The target is the gliding motility-associated protein GldC: MKQAEIKITVQLDDNNVPDNILWESTDAETQEQVPVKSMMLALWDHNYKNSMRIDLWTKDMPVDEMKRFFYETLQTMGDSFLRATGENLIVEDLRDYCAHFADKMGINTKG

The starting binder is a nanobody of 112 residues: EVQLVESGGGLVQAGGSLRLSCVASGINMEHHQTAWYRQPPGNERDWVATIFLEIKNYADSVKGRFTVSRDNAKNTLYLQMNSLEPEDTATYYCWDEQAMIWGQGTLVTVSS

Folding the sequences together gives this model.
């Protein structure tokens, strides 16, 4: 059986609040762990026919970075939806909303 | 049928403590993201605390005073509330994110 693993390690403070989030690849010969400040995981649960959601962030994640993270996540979900379903008209609506989101949240999109 | 039932609310003096419980039936909460919310009188429902496995998060207004925990053997979510303030007065709700269900709520009144 072929398999690949994605490992996410959540380091916790004395109150069990995330201090650090590390991720790594199963094919890393150097054993590198990559620190991140926020993650969103969505898993389709066949038994419940709904999404299992795990959203975590470190306690030092800045609010402005969180806003940009949500903005970028919404955009990339639209791209994934288009690739998976071919539904381009609804994705255009999502992209319009993302532009609105960026404007309202003060996100500079000229990156 | 899936249900969440909160209990442990009541009247308490400022500075006091209460422990809320939320018992689940029809689902197993062990690997779910579950949370406490509260709705102060005349206001919207606000997030209080979330737990997933050993990982916990708290709203700024309750950090250091409230602790969320879960007893998987009893399929029960807890909220330990210490150093209560009148502003903590609210109906407290249990939420299971994977099942997308709310409990009916338990009222906490903190008197000065």

Numbering is sequential along each chain rather than by an antibody scheme. The site on GldC takes Val10, Leu12, Asp45 and the stretch from Asn50 to Trp57 from strands, and Asn15 to Pro18 and Tyr48 from loops. Nobody has measured binding here: every structure and outcome is a computed prediction.

At the start, the binder's CDR2 loop meets a largely hydrophobic surface and hydrogen-bonds to target Asn16, while CDR3 lies by target Asn50, Met52 and Arg53. All mutations are in the binder, and each mutant is compared with the template, the best design so far.

## Positions 54 and 55

Q: If Glu54Asp and Ile55Lys go into CDR2, is the complex more or less stable?

A: Far less stable, by prediction, so the template stays. Binder Ile55 nestles among target Val10, Leu12, Pro18 and Leu56, while binder Glu54 makes a backbone hydrogen bond to target Asn16. The mutant cannot be placed reliably. A charged lysine in that oily patch is a plausible cause, though this pair does not separate the mutations.

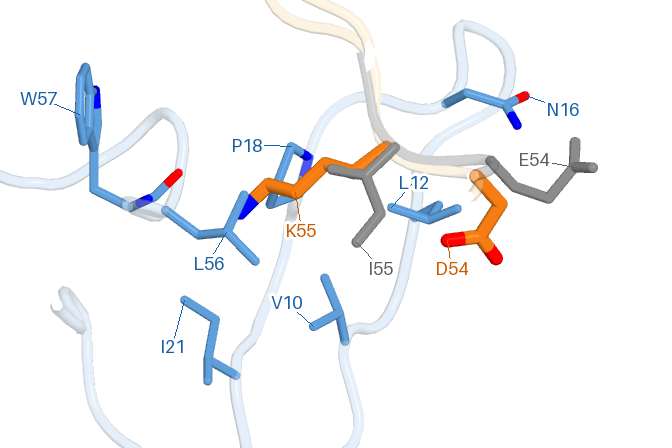
Glu54Asp and Ile55Lys are overlaid on the template's pose, with old side chains gray, new ones orange, and target residues including Leu12, Asn16 and Leu56 blue. In every panel, a dashed line is a polar contact in that particular model; some don't hold up in repeat predictions, and the text doesn't count them.

## Glutamine at 57

Q: Does Asn57Gln leave binding intact?

A: Yes, and predicted binding improves, making this the template. In CDR2, Asn57 only grazes target Val17, Pro18 and Leu56, whereas Gln57 rests against target Leu56 and Trp57. The extra methylene probably lets the same neutral amide reach the strand.

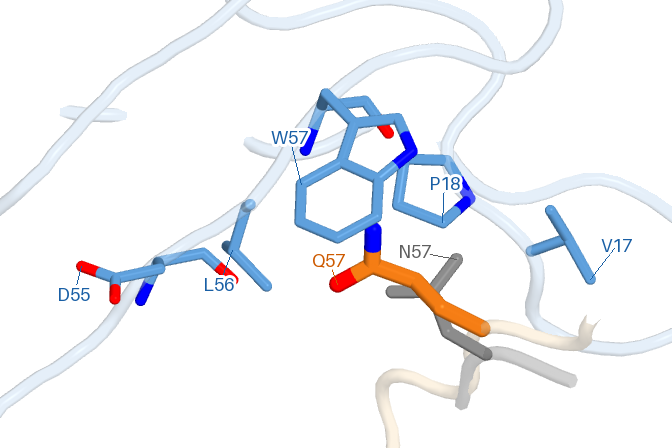
Asn57Gln is shown with target Val17, Pro18, Leu56 and Trp57.

## Phenylalanine at 57

Q: A quick check on Gln57Phe: gain, loss, or wash?

A: A large predicted loss, so Gln57 stays. The ring keeps the contacts with target Leu56 and Trp57 and adds Pro18. Elsewhere, binder Gln98 reaches target Tyr48, and binder Glu97 is no longer near the like charge of target Asp55. These changes look helpful and do not explain the result.

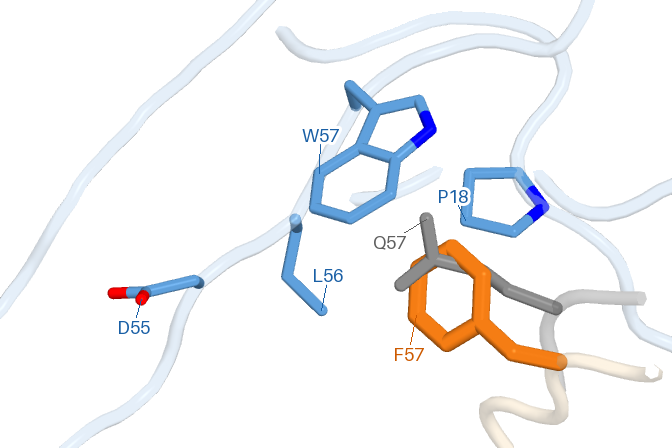
Gln57Phe is shown with target Pro18, Leu56 and Trp57.

## Positions 52 and 58

Q: Can you tell whether Phe52Met with Tyr58Ser improves or worsens binding?

A: The pair worsens predicted binding and is dropped. Both positions are in CDR2. Methionine touches target Ile54 as phenylalanine does, but serine gives up the tyrosine's contact with target Val17. It is probably too short to cover that hydrophobic side chain, although methionine may share the blame.

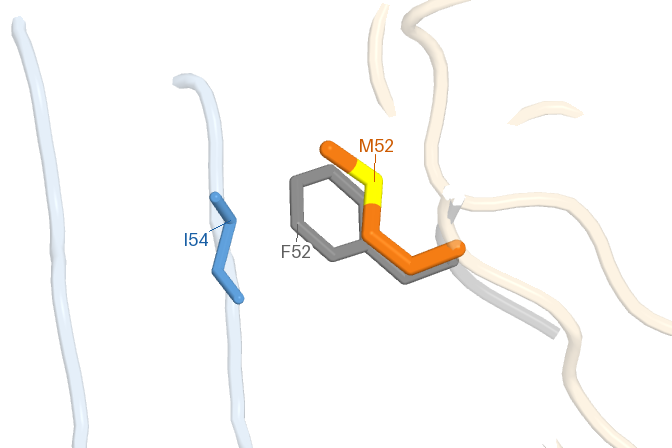
Phe52Met is shown beside target Ile54.

## Positions 52 and 56

Q: Does the mutant with Phe52Tyr and Lys56Leu lose or gain affinity relative to the template?

A: Neither, as modelled, and the template stands. Either ring at binder position 52 meets target Ile54. Binder Leu56, like lysine, lies against target Asn16 and keeps a hydrogen bond between the two backbones. That bond needs no particular side chain, which may explain the tolerance.

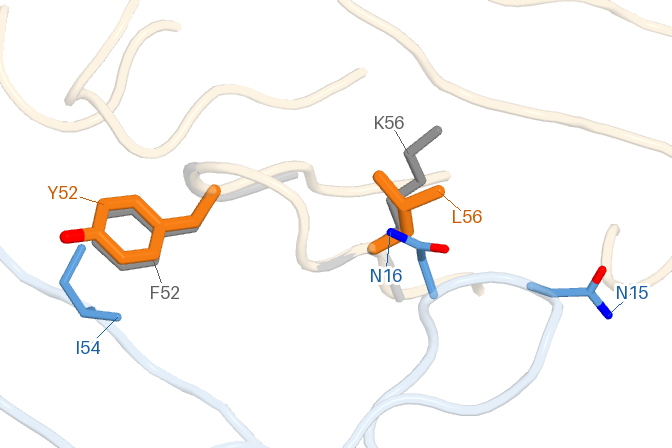
Phe52Tyr and Lys56Leu appear with target Asn15, Asn16 and Ile54.

## Positions 52 and 99

Q: How would you describe the impact of Phe52Ala with Ala99Met on binding?

A: Positive, the prediction says, and both enter the template. Alanine still touches target Ile54, and in CDR3, Met99 brushes target Asn50 where Ala99 has no lasting contact. Binder Gln33 also gains contact with target Arg53, and binder Leu53 with target Ile54. Removing the ring may let its neighbours settle closer, but neither mutation can claim the gain alone.

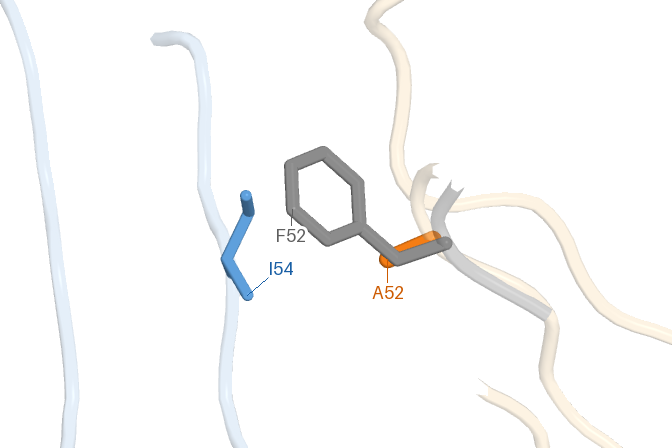
Phe52Ala is shown beside target Ile54.

## Positions 55 and 58

Q: With Ile55Ala and Tyr58Phe in the binder, is the complex more or less stable?

A: About equally stable, as computed, so neither is kept. Alanine retains target Pro18 and Leu56 but loses Val10 and Leu12, and the binder's framework Trp47 loses target Trp57. Phenylalanine still covers target Val17. A smaller nonpolar residue at 55 and a ring without its hydroxyl at 58 seem acceptable, at least together.

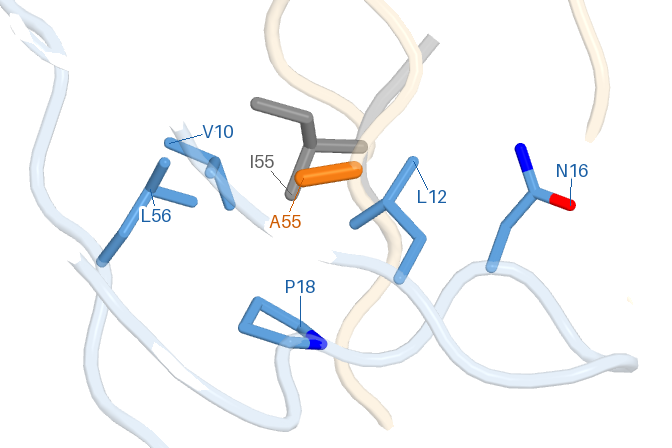
Ile55Ala appears among target Val10, Leu12, Pro18 and Leu56.

## Positions 97 and 98

Q: Do Glu97Asp and Gln98Phe, both in CDR3, leave binding intact?

A: Yes, predicted binding is essentially untouched, and the template stays. Binder Asp97 keeps the salt bridge that Glu97 now makes with target Arg53 and avoids target Asp55. Binder Phe98 trades hydrogen bonds to target Asp45 and Asn50 for broader packing, adding Asp45 and Tyr48 to Asn50, Ser51 and Met52. The gains and losses may cancel.

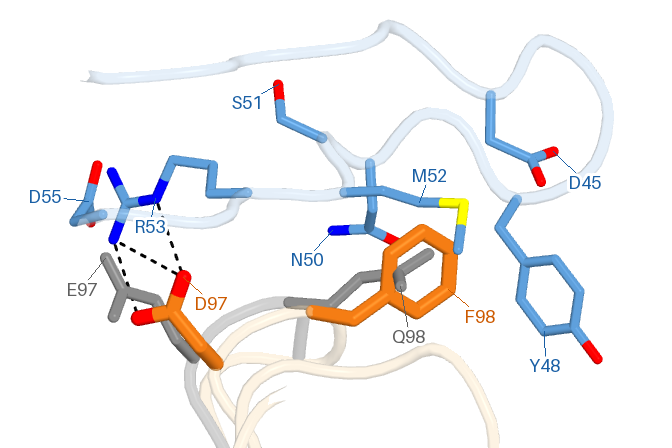
Glu97Asp and Gln98Phe appear with target Asp45, Tyr48, Asn50, Arg53 and Asp55.

## Positions 54 and 58

Q: Glu54Leu with Tyr58Asp: gain, loss, or wash?

A: A predicted loss, so both are discarded. Binder Leu54 preserves the backbone hydrogen bond to target Asn16 and adds contact with target Leu12. However, binder Asp58 lets go of target Val17, and binder Leu53 of target Ile54. A short, charged group replacing a ring beside valine is the likelier culprit.

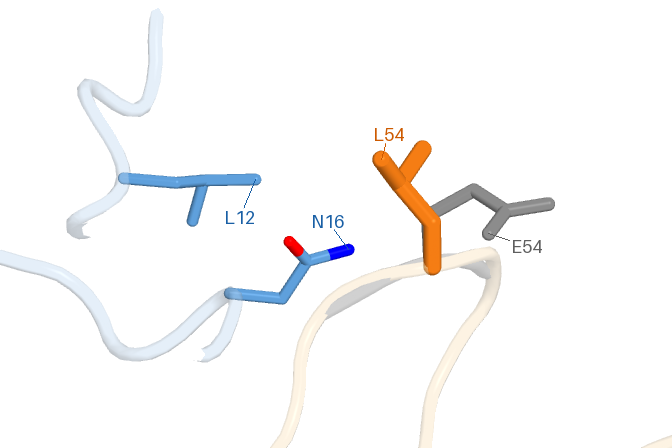
Glu54Leu is shown with target Leu12 and Asn16.

## Asparagine at 58

Q: Does Tyr58Asn alone improve or worsen binding to the target?

A: It worsens modelled binding, and Tyr58 stays. The tyrosine leans on target Val17, which asparagine scarcely reaches. This single mutation shows that the position matters in itself, probably because a broad ring shields the valine as a small polar amide cannot.

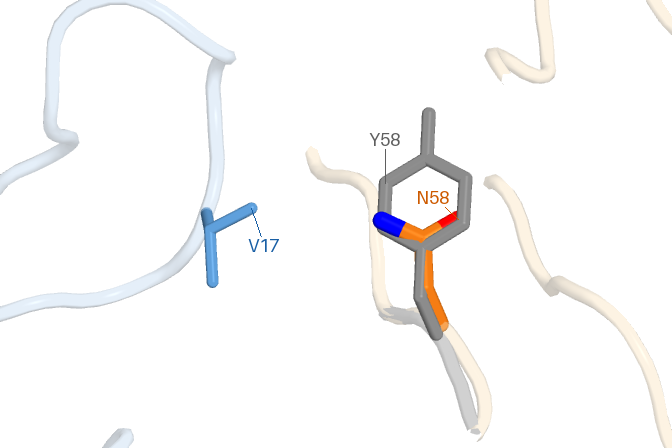
Tyr58Asn is shown beside target Val17.

## Positions 56 and 58

Q: Could you say whether the mutant with Lys56Tyr and Tyr58Ile loses or gains affinity?

A: It loses predicted affinity and is set aside. Binder Tyr56 maintains the backbone bond and packing with target Asn16, but binder Ile58 fails to hold target Val17. Binder Met99 gains target Tyr48, while binder Trp47 and Gln57 lose target Trp57 and Leu56, respectively. Hydrophobicity alone seems insufficient at 58, though the second mutation clouds that inference.

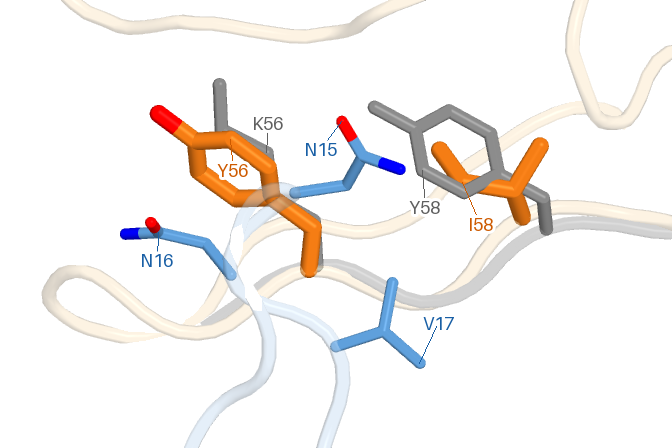
Lys56Tyr and Tyr58Ile appear with target Asn15, Asn16 and Val17.

## Positions 52 and 97

Q: What impact on binding do you expect from Ala52Val with Glu97Asp?

A: A positive one, by prediction, and this becomes the template. Valine keeps the contact with target Ile54 and may fit it more snugly. Binder Asp97 loses the salt bridge to target Arg53 and remains near target Asp55. Binder Met99 gains target Tyr48, while binder Gln33 and Leu53 lose target Ile54. These mixed changes do not clearly explain the improvement.

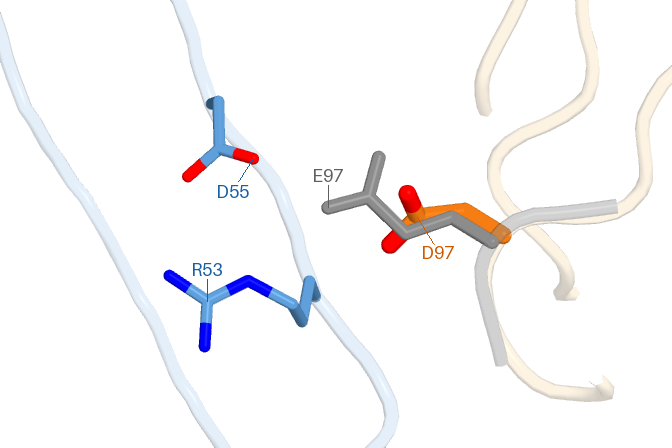
Glu97Asp is shown with target Arg53 and Asp55.

## Positions 54 and 97

Q: If Glu54Val and Asp97Glu go in, does the complex become more or less stable?

A: Its computed stability is about the same, so the template holds. Binder Val54 keeps the backbone hydrogen bond to target Asn16. Binder Glu97 restores the salt bridge to target Arg53 but still sits near the negative target Asp55. The bridge appears to add little, unless the valine offsets it.

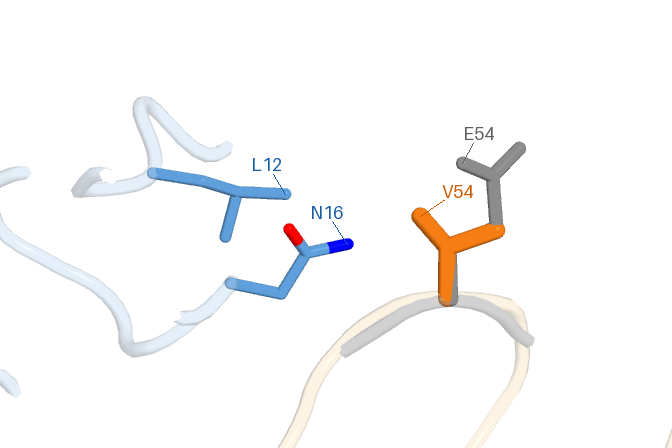
Glu54Val is shown with target Leu12 and Asn16.

## Positions 52 and 98

Q: Does binding survive Val52Phe and Gln98Ser intact?

A: No, the pair is predicted to impair it and is not kept. Phenylalanine still meets target Ile54. Serine retains the backbone bond to target Asn50 but loses glutamine's other hydrogen bonds, to target Asp45 and Asn50, and its packing against Ser51 and Met52. Binder Gln33 also loses its contact with target Arg53 and a hydrogen bond to Asp55. Shorter reach at 98 and added bulk at 52 could both contribute.

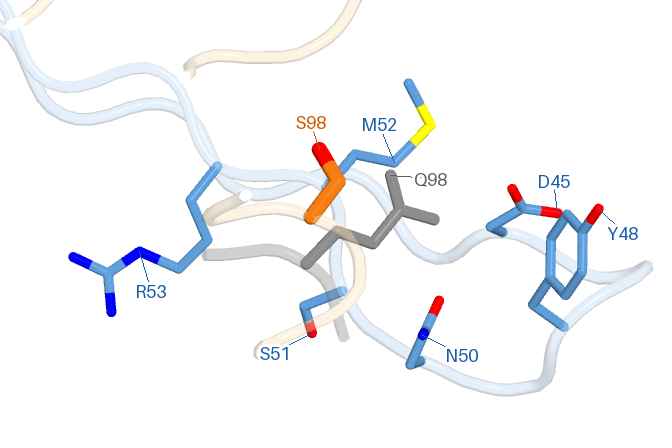
Gln98Ser appears with target Asp45, Asn50, Ser51 and Met52.

## Glutamate at 55

Q: Now Ile55Glu: gain, loss, or wash?

A: A large predicted loss, so Ile55 stays. Isoleucine sits among target Val10, Leu12, Pro18 and Leu56, whereas the mutant finds no dependable placement. Those nonpolar residues presumably cannot repay the cost of stripping water from a carboxylate. Together with the earlier lysine mutant, this suggests that the patch rejects either charge.

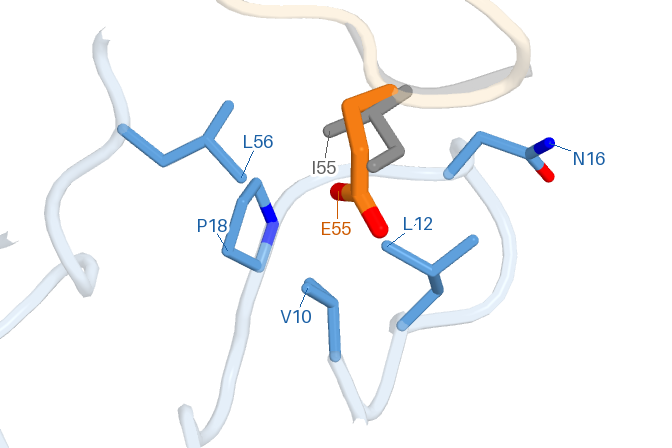
Ile55Glu is overlaid on the template's pose among target Val10, Leu12, Pro18 and Leu56.

## Lysine at 97, methionine at 98

Q: Can you tell whether Asp97Lys with Gln98Met improves or worsens binding?

A: It greatly worsens predicted binding, and neither is adopted. Lysine turns the repulsion from target Asp55 into a salt bridge, but lies against the positive target Arg53. Methionine touches target Asp45, Tyr48 and Met52 and keeps the backbone bond to Asn50, yet cannot replace glutamine's side-chain hydrogen bonds. Binder Gln33 again loses its contact with target Arg53 and a bond to Asp55. The new repulsion and lost bonds may outweigh the bridge.

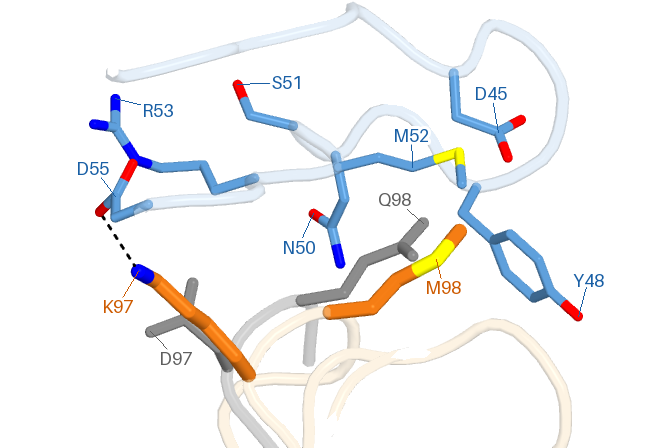
Asp97Lys and Gln98Met appear with target Asp45, Tyr48, Met52, Arg53 and Asp55.

## Positions 57 and 58

Q: Relative to the template, does the mutant with Gln57Glu and Tyr58Lys lose or gain affinity?

A: It loses a great deal of modelled affinity and is dropped. Binder Glu57 touches target Pro18 and Trp57 and bonds to the latter's backbone, but leaves target Leu56. Binder Lys58 loses target Val17. Although binder Asp97 gains a salt bridge with target Arg53, two new charges probably suit the hydrophobic surface under CDR2 poorly.

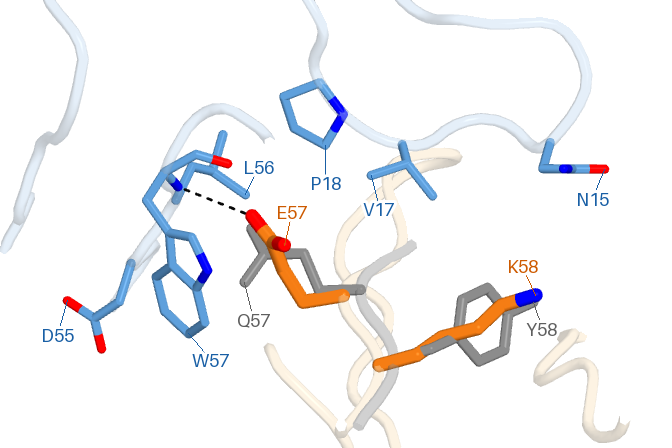
Gln57Glu and Tyr58Lys appear with target Val17, Pro18, Leu56 and Trp57.

## Positions 31 and 52

Q: How would you describe the impact of His31Phe, in CDR1, together with Val52Gly?

A: Strongly negative for predicted binding, so the template stays. Phenylalanine loses histidine's faint contact with target Met52, and glycine hardly reaches target Ile54. Binder Gln33 gains target Ile54 but loses Arg53 and a bond to Asp55, while binder Asp97 is no longer near that aspartate. Glycine may leave a gap or loosen CDR2, though its effect is not isolated.

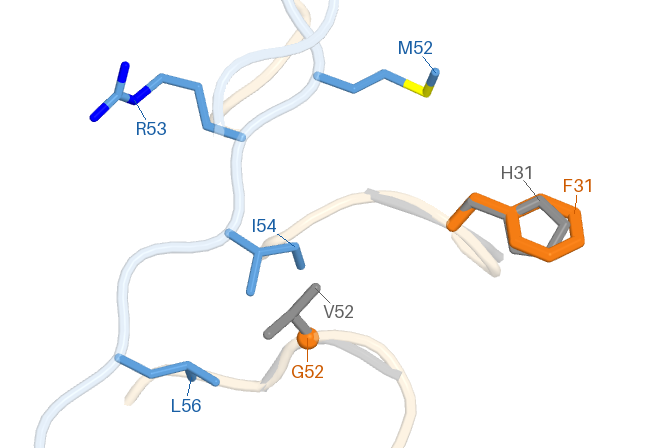
His31Phe and Val52Gly appear with target Met52, Arg53, Ile54 and Leu56.

## What GldC wants from a binder

The best design carries Phe52Val, Asn57Gln, Glu97Asp and Ala99Met: EVQLVESGGGLVQAGGSLRLSCVASGINMEHHQTAWYRQPPGNERDWVATIVLEIKQYADSVKGRFTVSRDNAKNTLYLQMNSLEPEDTATYYCWDDQMMIWGQGTLVTVSS

It is predicted to be far better than the starting binder, with moderate confidence in the modelled interface.

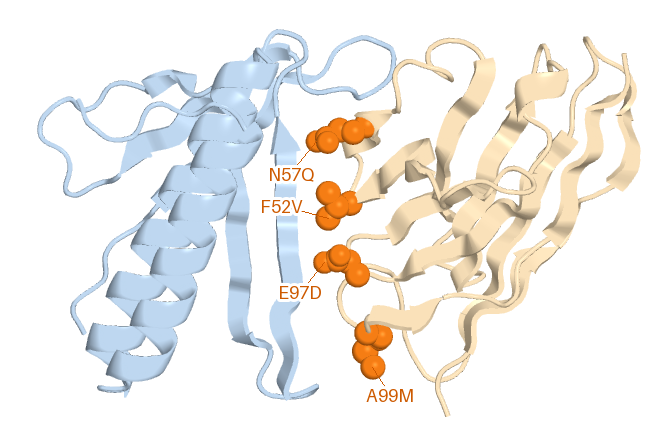
The whole final complex shows the target in pale blue and the binder in pale orange, with side chains that differ from the start as orange spheres.

The predictions favor a CDR2 that covers the target's hydrophobic surface. Binder position 55 suits a nonpolar residue, with isoleucine reaching target Val10, Leu12, Pro18 and Leu56. Position 57 does best with glutamine against target Leu56 and Trp57, and 58 with an aromatic ring over target Val17. A small hydrophobic residue at 52 appears to suit target Ile54, although that position never changes alone. Binder positions 54 and 56 bond to target Asn16 through the backbone and seem more permissive.

In CDR3, the favored binder has an acid at 97 and glutamine at 98, bonded to target Asp45 and Asn50, though phenylalanine at 98 is tolerated alongside Asp97. Binder Met99 lies against target Tyr48, with support from binder Gln33 at target Arg53 and Asp55 and binder Trp47 at target Trp57.

The predictions argue against charge at binder position 55, phenylalanine at 57 and loss of the ring at 58. Less certainly, because the evidence comes from paired mutations, they also disfavor glycine at 52, glutamate at 57, lysine at 97, and serine or methionine at 98.